# Side-chain swaps in a nanobody against an Activator of Hsp90 ATPase 1 family protein

The target is an Activator of Hsp90 ATPase 1 family protein: MNVTSEAKAADLGREIVLVRDIDAPRDVVFSLWTEPKHLLHWWGPHNCSAPSVSVDLREGGAWRHCILGPDGKEYWSRGTYLEISPPERLVFTFAWENEDGKPGHEMHVTIELEERGEGTHLLFRKRELPSDVEFKLQSGGWAEALEKVVAYAEAQAKGRNR

The starting binder is a nanobody, numbered sequentially along its chain: EVQLQESGGGLVQAGGSLRLSCAASGSISSFNYMGWYRQAPGKQREVVAVITNSGIALYVDSVKGRFTISRDNAKNTVYLQMNSLKPEDTAVYYCNVGLPFVFQGKEWGKGTLVTVSS

Here is the predicted structure of the unmutated complex.
Amino acid sequence: MNVTSEAKAADLGREIVLVRDIDAPRDVVFSLWTEPKHLLHWWGPHNCSAPSVSVDLREGGAWRHCILGPDGKEYWSRGTYLEISPPERLVFTFAWENEDGKPGHEMHVTIELEERGEGTHLLFRKRELPSDVEFKLQSGGWAEALEKVVAYAEAQAKGRNR
Amino acid sequence: EVQLQESGGGLVQAGGSLRLSCAASGSISSFNYMGWYRQAPGKQREVVAVITNSGIALYVDSVKGRFTISRDNAKNTVYLQMNSLKPEDTAVYYCNVGLPFVFQGKEWGKGTLVTVSS
């Protein structure tokens, strides 16, 4: 597993950087980030499910996804797509919703997919993390979510080849 | 459901110390860490420190070296030892049980007021 689990410190631009090698072609991996049926399957870390997702897949389009935690509570996030370049690149904003339902601190997520043989090299970046604590904890959570992405992408690719 | 009870706040002069306690009860076995947050008047609640189930502590820069978070797993209790207190530490302090990715859970206690006089 080619995984960079360590994220860069907040004083150097507080940016989570995660890397995965995936035995699935880029079009399969890209679809997991953009199609609601797939997002419902993997969105969130271990021990969470995604009961609701919403995607308007266009530049300037909104997204809004729910994570149902093990406490039975809903945690909402939302953002806007800034760049959509299938099958290689996706850029969107990300904010957790505050208690009043308004978006909180805005962050940016970039997904880059490079072709590696018949598989994919995924680079995940999330920047503007508001504290070292949030940076470290969200790094862990995104690492867990990307484990789901890898497993699901590989299963989808196998189903396609049958 | 999680229930949280903070205690230990009070009035203290700058340079002084306080120790906060938070007892957690209910369905907490699924949470990855406990943490302390604070809310000053007119500001949003912000993280101060978190501690994982395995005892790894993380601090925001403004309290590193002055504050120590610890936990007693047998009592499901988290503590915050606050030394070298400054007037800017004045806030209502809340504890929370947190989730990865999401950062914080939805359940909050009433908090405990810390006032640091100059």
């Amino acid at each position: 597993m080619n995984v960079t689990s360590e994220a860069k410190a907040a004083d150097l631009g507080r940016e989570i950087v995660l890397v995965r090698d995936i035995d699935a072609p880029r079009d399969v991996v890209f679809s997991l980030w953009t199609e609601p049926k797939h997002l419902l399957h993997w969105w969130g870390p271990h021990n969470c499910s995604a009961p609701s997702v919403s995607v308007d897949l266009r530049e300037g389009g909104a997204w809004r996804h729910c994570i149902l935690g093990p406490d039975g509570k809903e945690y909402w996030s939302r953002g806007t797509y800034l760049e959509i370049s299938p099958p290689e690149r996706l850029v969107f904003t990300f904010a957790w919703e505050n208690e009043d339902g308004k978006p909180g601190h805005e962050m940016h997520v970039t997904i880059e997919l490079e072709e590696r043989g018949e598989g994919t090299h995924l680079l995940f970046r999330k920047r503007e993390l508001p504290s070292d604590v949030e940076f470290k904890l969200q790094s862990g959570g995104w690492a867990e979510a990307l484990e789901k992405v890898v497993a699901y992408a590989e299963a989808q690719a196998k189903g396609r080849n049958r | 459901e999680v229930q949280l009870q903070e205690s230990g706040g009070g009035l203290v002069q700058a340079g002084g110390s306080l120790r906060l306690s938070c007892a957690a009860s209910g369905s907490i076995s699924s949470f990855n860490y406990m943490g302390w947050y604070r809310q000053a008047p007119g500001k949003q609640r912000e993280v101060v420190a978190v501690i994982t189930n395995s005892g790894i502590a993380l601090y925001v820069d403004s309290v590193k070296g002055r504050f120590t978070i610890s936990r007693d797993n047998a009592k499901n209790t988290v503590y915050l030892q606050m030394n070298s207190l400054k007037p800017e530490d004045t806030a209502v302090y809340y504890c929370n049980v947190g989730l990865p990715f999401v950062f914080q859970g939805k359940e909050w206690g009433k908090g405990t007021l810390v006032t640091v006089s100059s």

All structures and outcomes are computed rather than measured, with each effect found by comparing predicted complexes.

## 1. L to F at position 58

With L to F at position 58, in CDR2, the predicted affinity declines, so the starting design remains the parent. The leucine rests against K136 and L137 on a target helix. Phenylalanine keeps both and adds V133, but an extra contact need not mean a better fit: the rigid ring may be too bulky here.

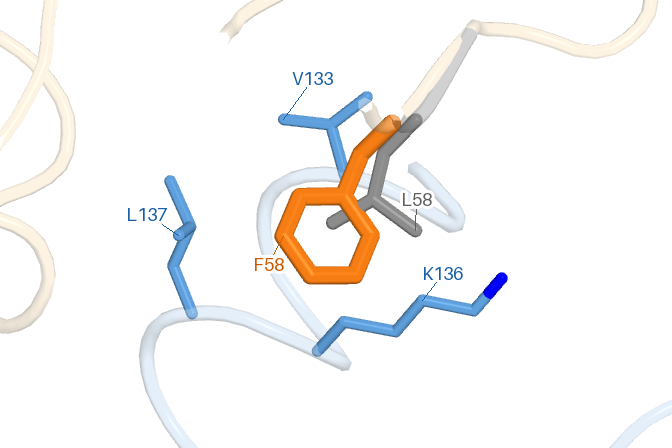
L to F at position 58 beside target V133, K136 and L137, with the old side chain gray, the new one orange and target residues blue. Each close-up shows one of several predicted models, with close polar atoms joined by dashes; the discussion ignores those that don't recur across predictions.

## 2. P to I at position 100

The bottom line on P to I at position 100, in CDR3, is improved predicted binding, and this variant becomes the parent. Proline only grazes target P45 and G141, whereas isoleucine lies against G140, G141 and E144. Glycines leave a helix surface exposed, and a larger hydrophobic side chain plausibly covers it better. Binder F103 also gains target W96, while it and binder L58 lose L137.

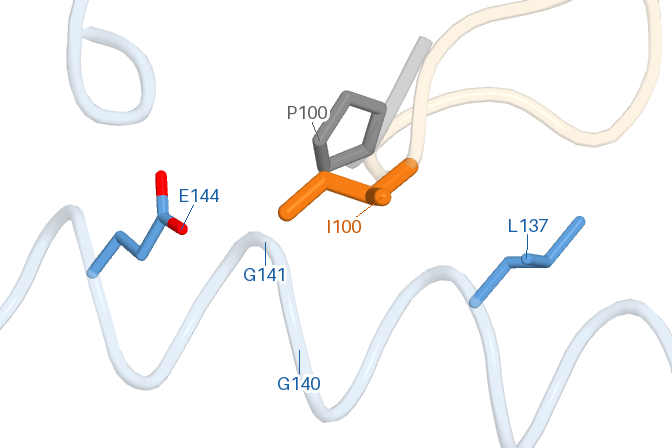
P to I at position 100, with target L137, G140, G141 and E144.

## 3. V to L at position 102

Swapping V to L at position 102, in CDR3, likely leaves complex formation unaffected, and the parent is kept. Valine sits against the target's strand aromatics Y75 and W96. Leucine holds both and extends to P45 and I67. Nearby binder residues gain some contacts and lose others, which may offset the longer reach.

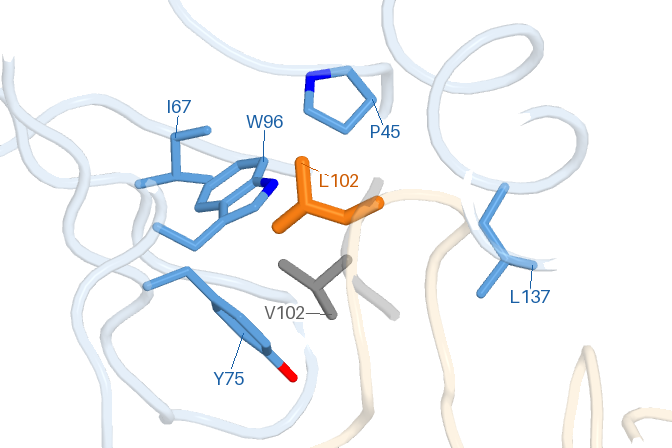
V to L at position 102, with target P45, I67, Y75 and W96.

## 4. S to Y at position 30

The swap is S to Y at position 30, in CDR1. The predicted outcome is essentially no change in binding, so the parent stays. Both side chains touch P70 in a target loop, and binder I100 loses G141 and E144 in the variant. The ring finds no new partner, suggesting that this position tolerates bulk without rewarding it.

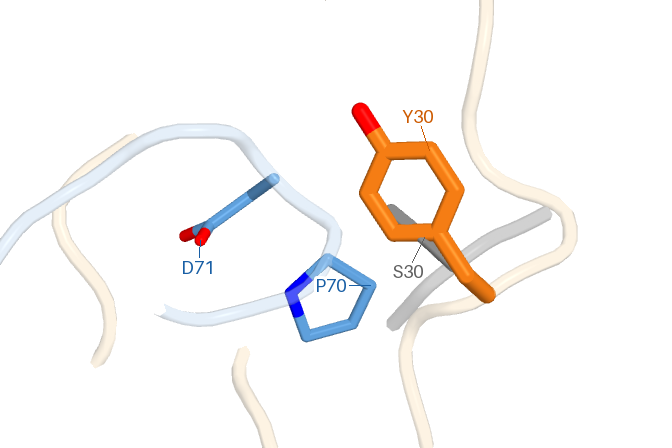
S to Y at position 30, with target P70 and D71.

## 5. F to Y at position 103

The binder with F to Y at position 103, in CDR3, roughly matches the parent in predicted binding and is not carried forward. Phenylalanine contacts target W96 and E134, while tyrosine keeps only E134. The aromatic ring survives the swap, and the added hydroxyl appears to be tolerated.

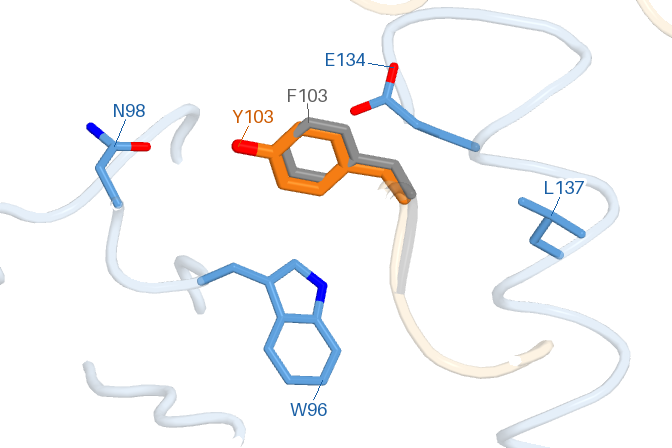
F to Y at position 103, with target W96, N98, E134 and L137.

## 6. L to G at position 99

With L to G at position 99, in CDR3, predicted binding trails that of the parent, which is retained. Leucine leans on target P70 and Y75; glycine instead makes backbone hydrogen bonds to D71 and Y75. Binder I100 gains Y75 but leaves G140 and G141. The new bonds may not repay the loss of a side chain and the added flexibility of the loop.

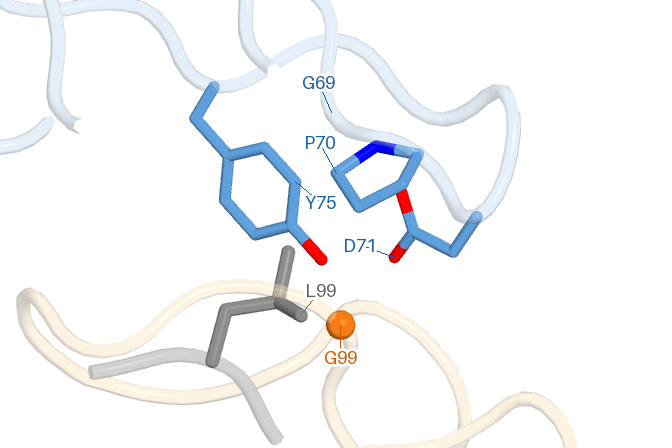
L to G at position 99, with target G69, P70, D71 and Y75.

## 7. L to N at position 99

For the variant with L to N at position 99, the computed affinity improves, making it the new parent. Asparagine gives up leucine's contacts with target P70 and Y75 and settles against D71. Binder I100 picks up P70, Y75 and C48 while losing G140, and binder S30 and F31 leave the target loop. A polar amide plausibly suits the acidic D71, with the neighboring isoleucine taking over the hydrophobic work.

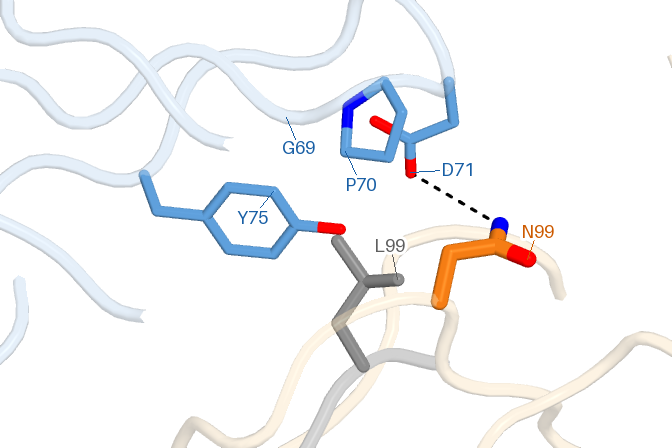
L to N at position 99, with target G69, P70, D71 and Y75.

## 8. L to D at position 58

The bottom line on L to D at position 58 is much poorer predicted binding, and the parent stands. Leucine lies on target V133 and K136, but the aspartate variant cannot be placed on the target reliably. Although K136 might seem to invite an acid, the swap probably strips away hydrophobic cover and puts a negative charge near target D132.

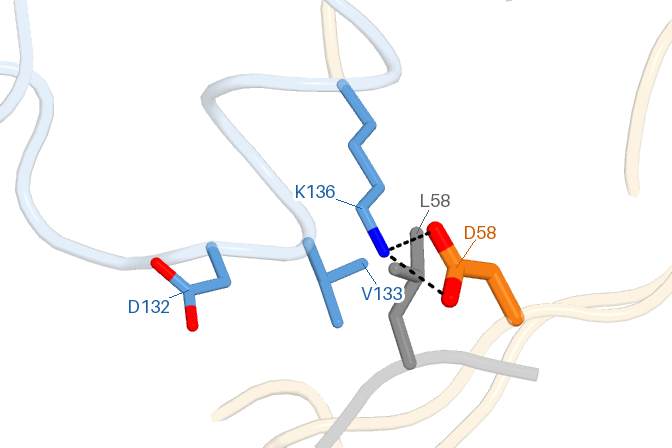
L to D at position 58, with target D132, V133 and K136.

## 9. F to Y at position 101

Swapping F to Y at position 101, in CDR3, likely disfavors complex formation by a wide margin, so it is dropped. Phenylalanine rests on target L137, whereas tyrosine contacts P45 and E144 instead. A hydroxyl is costly to bury without a good hydrogen-bond partner, which may be why the ring leaves its hydrophobic seat.

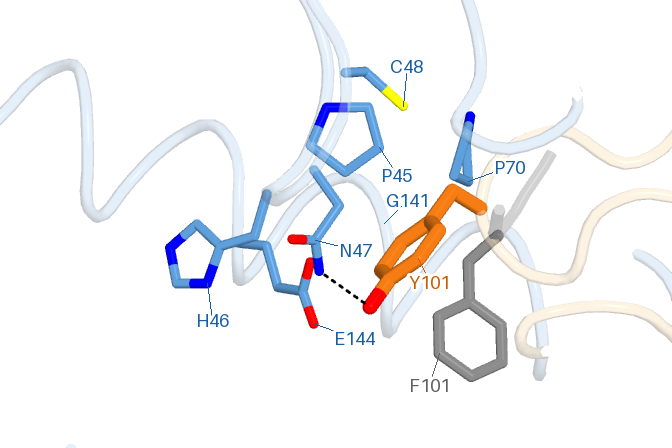
F to Y at position 101, with target P45, H46, G141 and E144.

## 10. F to V at position 103

The swap is F to V at position 103. The predicted outcome is a decline in binding, and the parent is unchanged. Phenylalanine now meets target W96, while valine touches only E134. Tyrosine also lacked the W96 contact at no apparent cost, so the missing ring is a likelier cause than that contact alone.

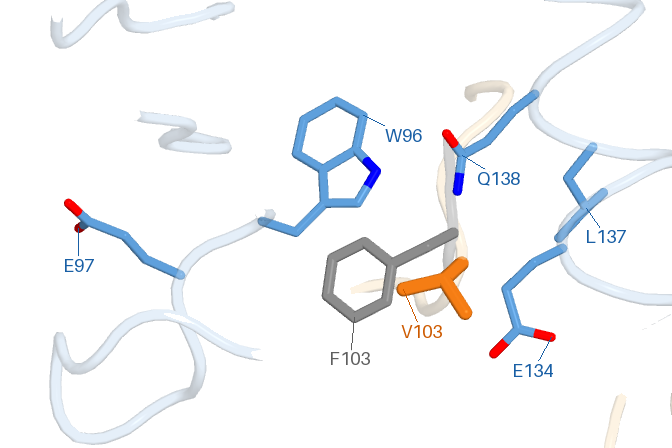
F to V at position 103, with target W96, E134, L137 and Q138.

## 11. V to F at position 102

The binder with V to F at position 102 is predicted to underperform the parent and is set aside. The ring abandons valine's target partners, Y75 and W96, for E134, L137 and Q138 on the helix. The binder shifts, so that its N99 loses D71 and its I100 loses C48 and P70. The site that accepted leucine seems unable to take a ring without rearranging.

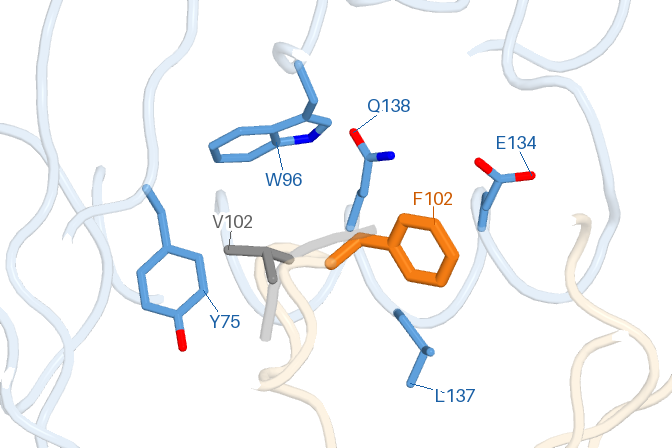
V to F at position 102, with target Y75, W96, E134, L137 and Q138.

## 12. V to I at position 102

With V to I at position 102, predicted binding resembles that of the parent, so valine stays. Isoleucine touches the same target pair, Y75 and W96. Together with the leucine variant, this suggests that a branched aliphatic side chain is enough here and that one more carbon adds little.

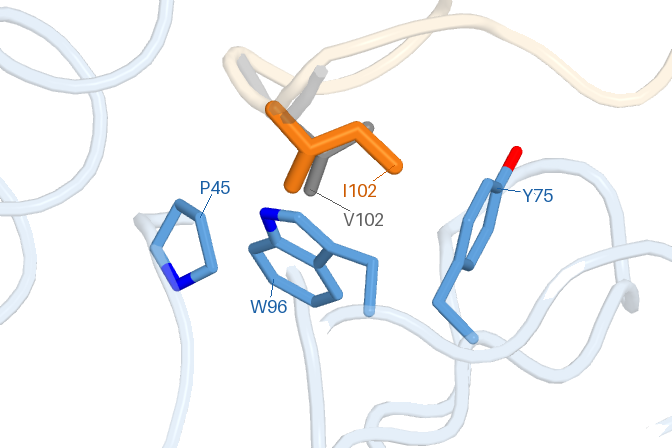
V to I at position 102, with target P45, Y75 and W96.

## 13. L to V at position 58

For the variant with L to V at position 58, the predicted affinity improves, and it takes over as the parent. Valine keeps target V133 and K136 and adds D132. Binder V50 gains L137, I56 gains K136 and F101 gains G140, although binder W108 loses its hydrogen bond to target E99. A compact nonpolar side chain may let CDR2 sit closer to the helix, which also fits the results for phenylalanine and aspartate.

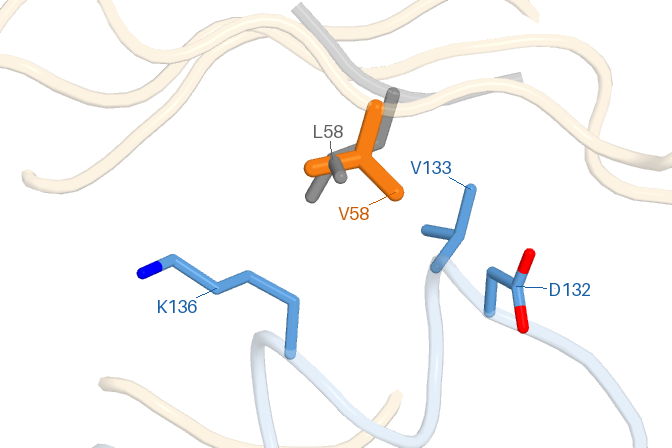
L to V at position 58, with target D132, V133 and K136.

## 14. V to Y at position 102

The bottom line on V to Y at position 102 is far poorer predicted binding, and the parent is retained. Tyrosine keeps valine's contacts with target Y75 and W96 and adds G69, but the binder is displaced. Its I56 loses K136, V58 loses D132 and N99 loses D71. As with phenylalanine, making room for a ring appears to disturb the wider interface.

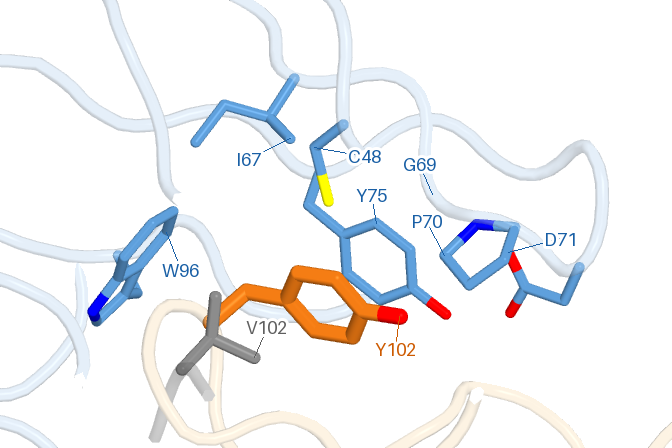
V to Y at position 102, with target G69, D71, Y75 and W96.

## 15. F to L at position 103

Swapping F to L at position 103 likely disfavors complex formation strongly, so phenylalanine stays. Leucine still touches target W96 and adds E134, while binder I100 loses G69. These small differences do not explain so large a drop. Across the variants at this position, the pattern points to a preference for a flat aromatic ring.

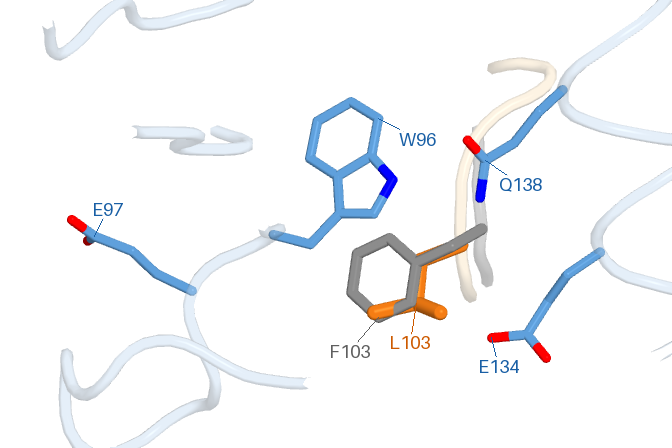
F to L at position 103, with target W96, E97, E134 and Q138.

## 16. I to V at position 100

The swap is I to V at position 100. The predicted outcome is weaker binding, and the parent is kept. Isoleucine spans target P45, C48, G69, P70 and Y75. Valine, one carbon shorter, misses G69 and P70, and binder V50 also loses L137. Isoleucine's extra length probably helps fill this hollow between the target's loops and strand.

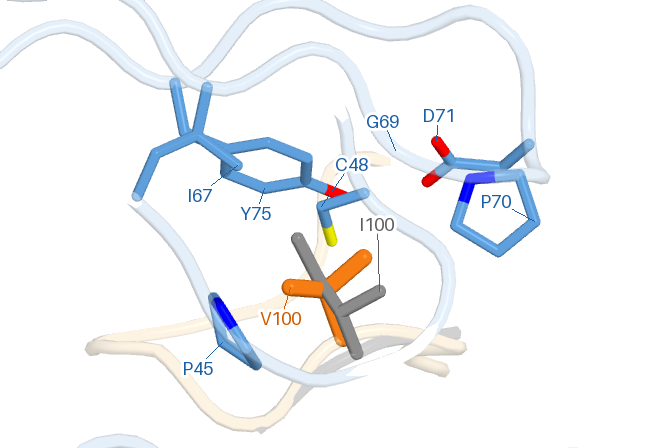
I to V at position 100, with target P45, C48, G69, P70 and Y75.

## 17. V to L at position 50

The binder with V to L at position 50, in CDR2, falls far short of the parent in predicted binding and is discarded. Valine nestles against target V133 and L137, while the leucine variant yields no dependable model of the complex. Both residues are hydrophobic, so shape is the likely issue: there may be no room for a longer side chain against the helix.

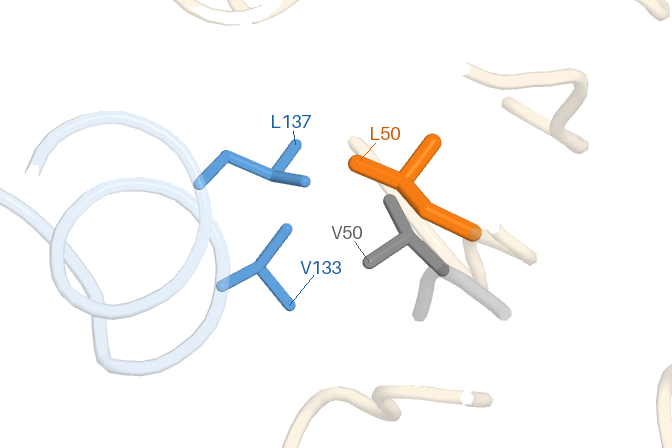
V to L at position 50, with target V133 and L137.

## 18. N to T at position 99

With N to T at position 99, predicted binding trails that of the parent by a long way, so asparagine stays. Asparagine contacts target D71, but the threonine variant has no trustworthy placement from which to read contacts. Polarity alone seems insufficient. Threonine branches next to the backbone and may hinder a loop shape that asparagine allows.

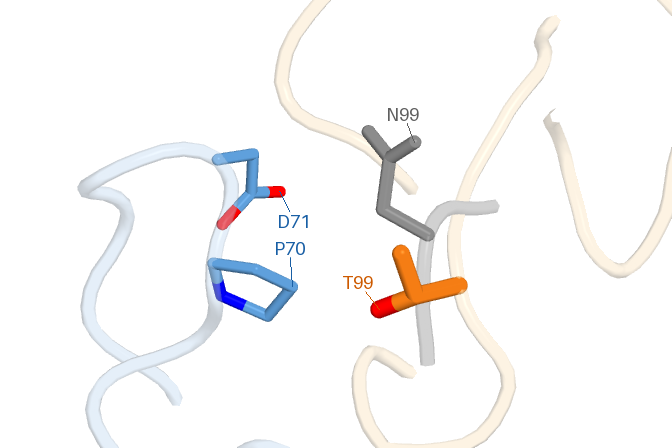
N to T at position 99, laid onto the parent's pose, with target P70 and D71.

## What this target wants from a binder

The best design is variant 13, which carries P to I at position 100, L to N at position 99 and L to V at position 58. It is predicted to bind far better than the start, with a confidently modelled interface.

Its sequence is: EVQLQESGGGLVQAGGSLRLSCAASGSISSFNYMGWYRQAPGKQREVVAVITNSGIAVYVDSVKGRFTISRDNAKNTVYLQMNSLKPEDTAVYYCNVGNIFVFQGKEWGKGTLVTVSS

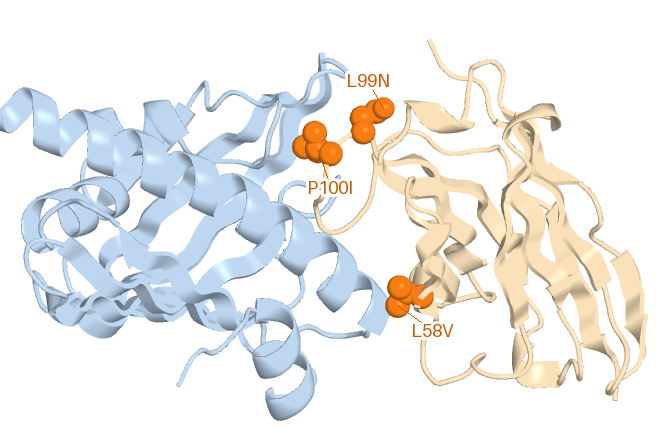
The whole final complex, with the target pale blue, the binder pale orange and the side chains that differ from the start as orange spheres.

Against the target helix bearing V133, K136 and L137, the predictions favor compact hydrophobic residues, with valine at binder positions 50 and 58. Binder Y33, V47 and I56 also cover this helix. Salt bridges join binder K64 to target D132 and binder D61 to target R14, and binder K106 hydrogen-bonds to the backbone of target E74, but none of these five contacts or the hydrogen bond is probed by a swap.

In CDR3, the predictions favor asparagine at 99 beside target D71, isoleucine at 100 among P45, C48, G69, P70 and Y75, and phenylalanine at 101 on L137 and G140. Position 102 does equally well with valine, isoleucine or leucine against target Y75 and W96, and position 103 prefers an aromatic ring.

The predictions argue against rings at 58 and 102, an acid at 58, leucine at 50, glycine or threonine at 99, proline or valine at 100, tyrosine at 101 and aliphatic residues at 103. Throughout, they favor side chains sized to their site over those that simply touch more of the target.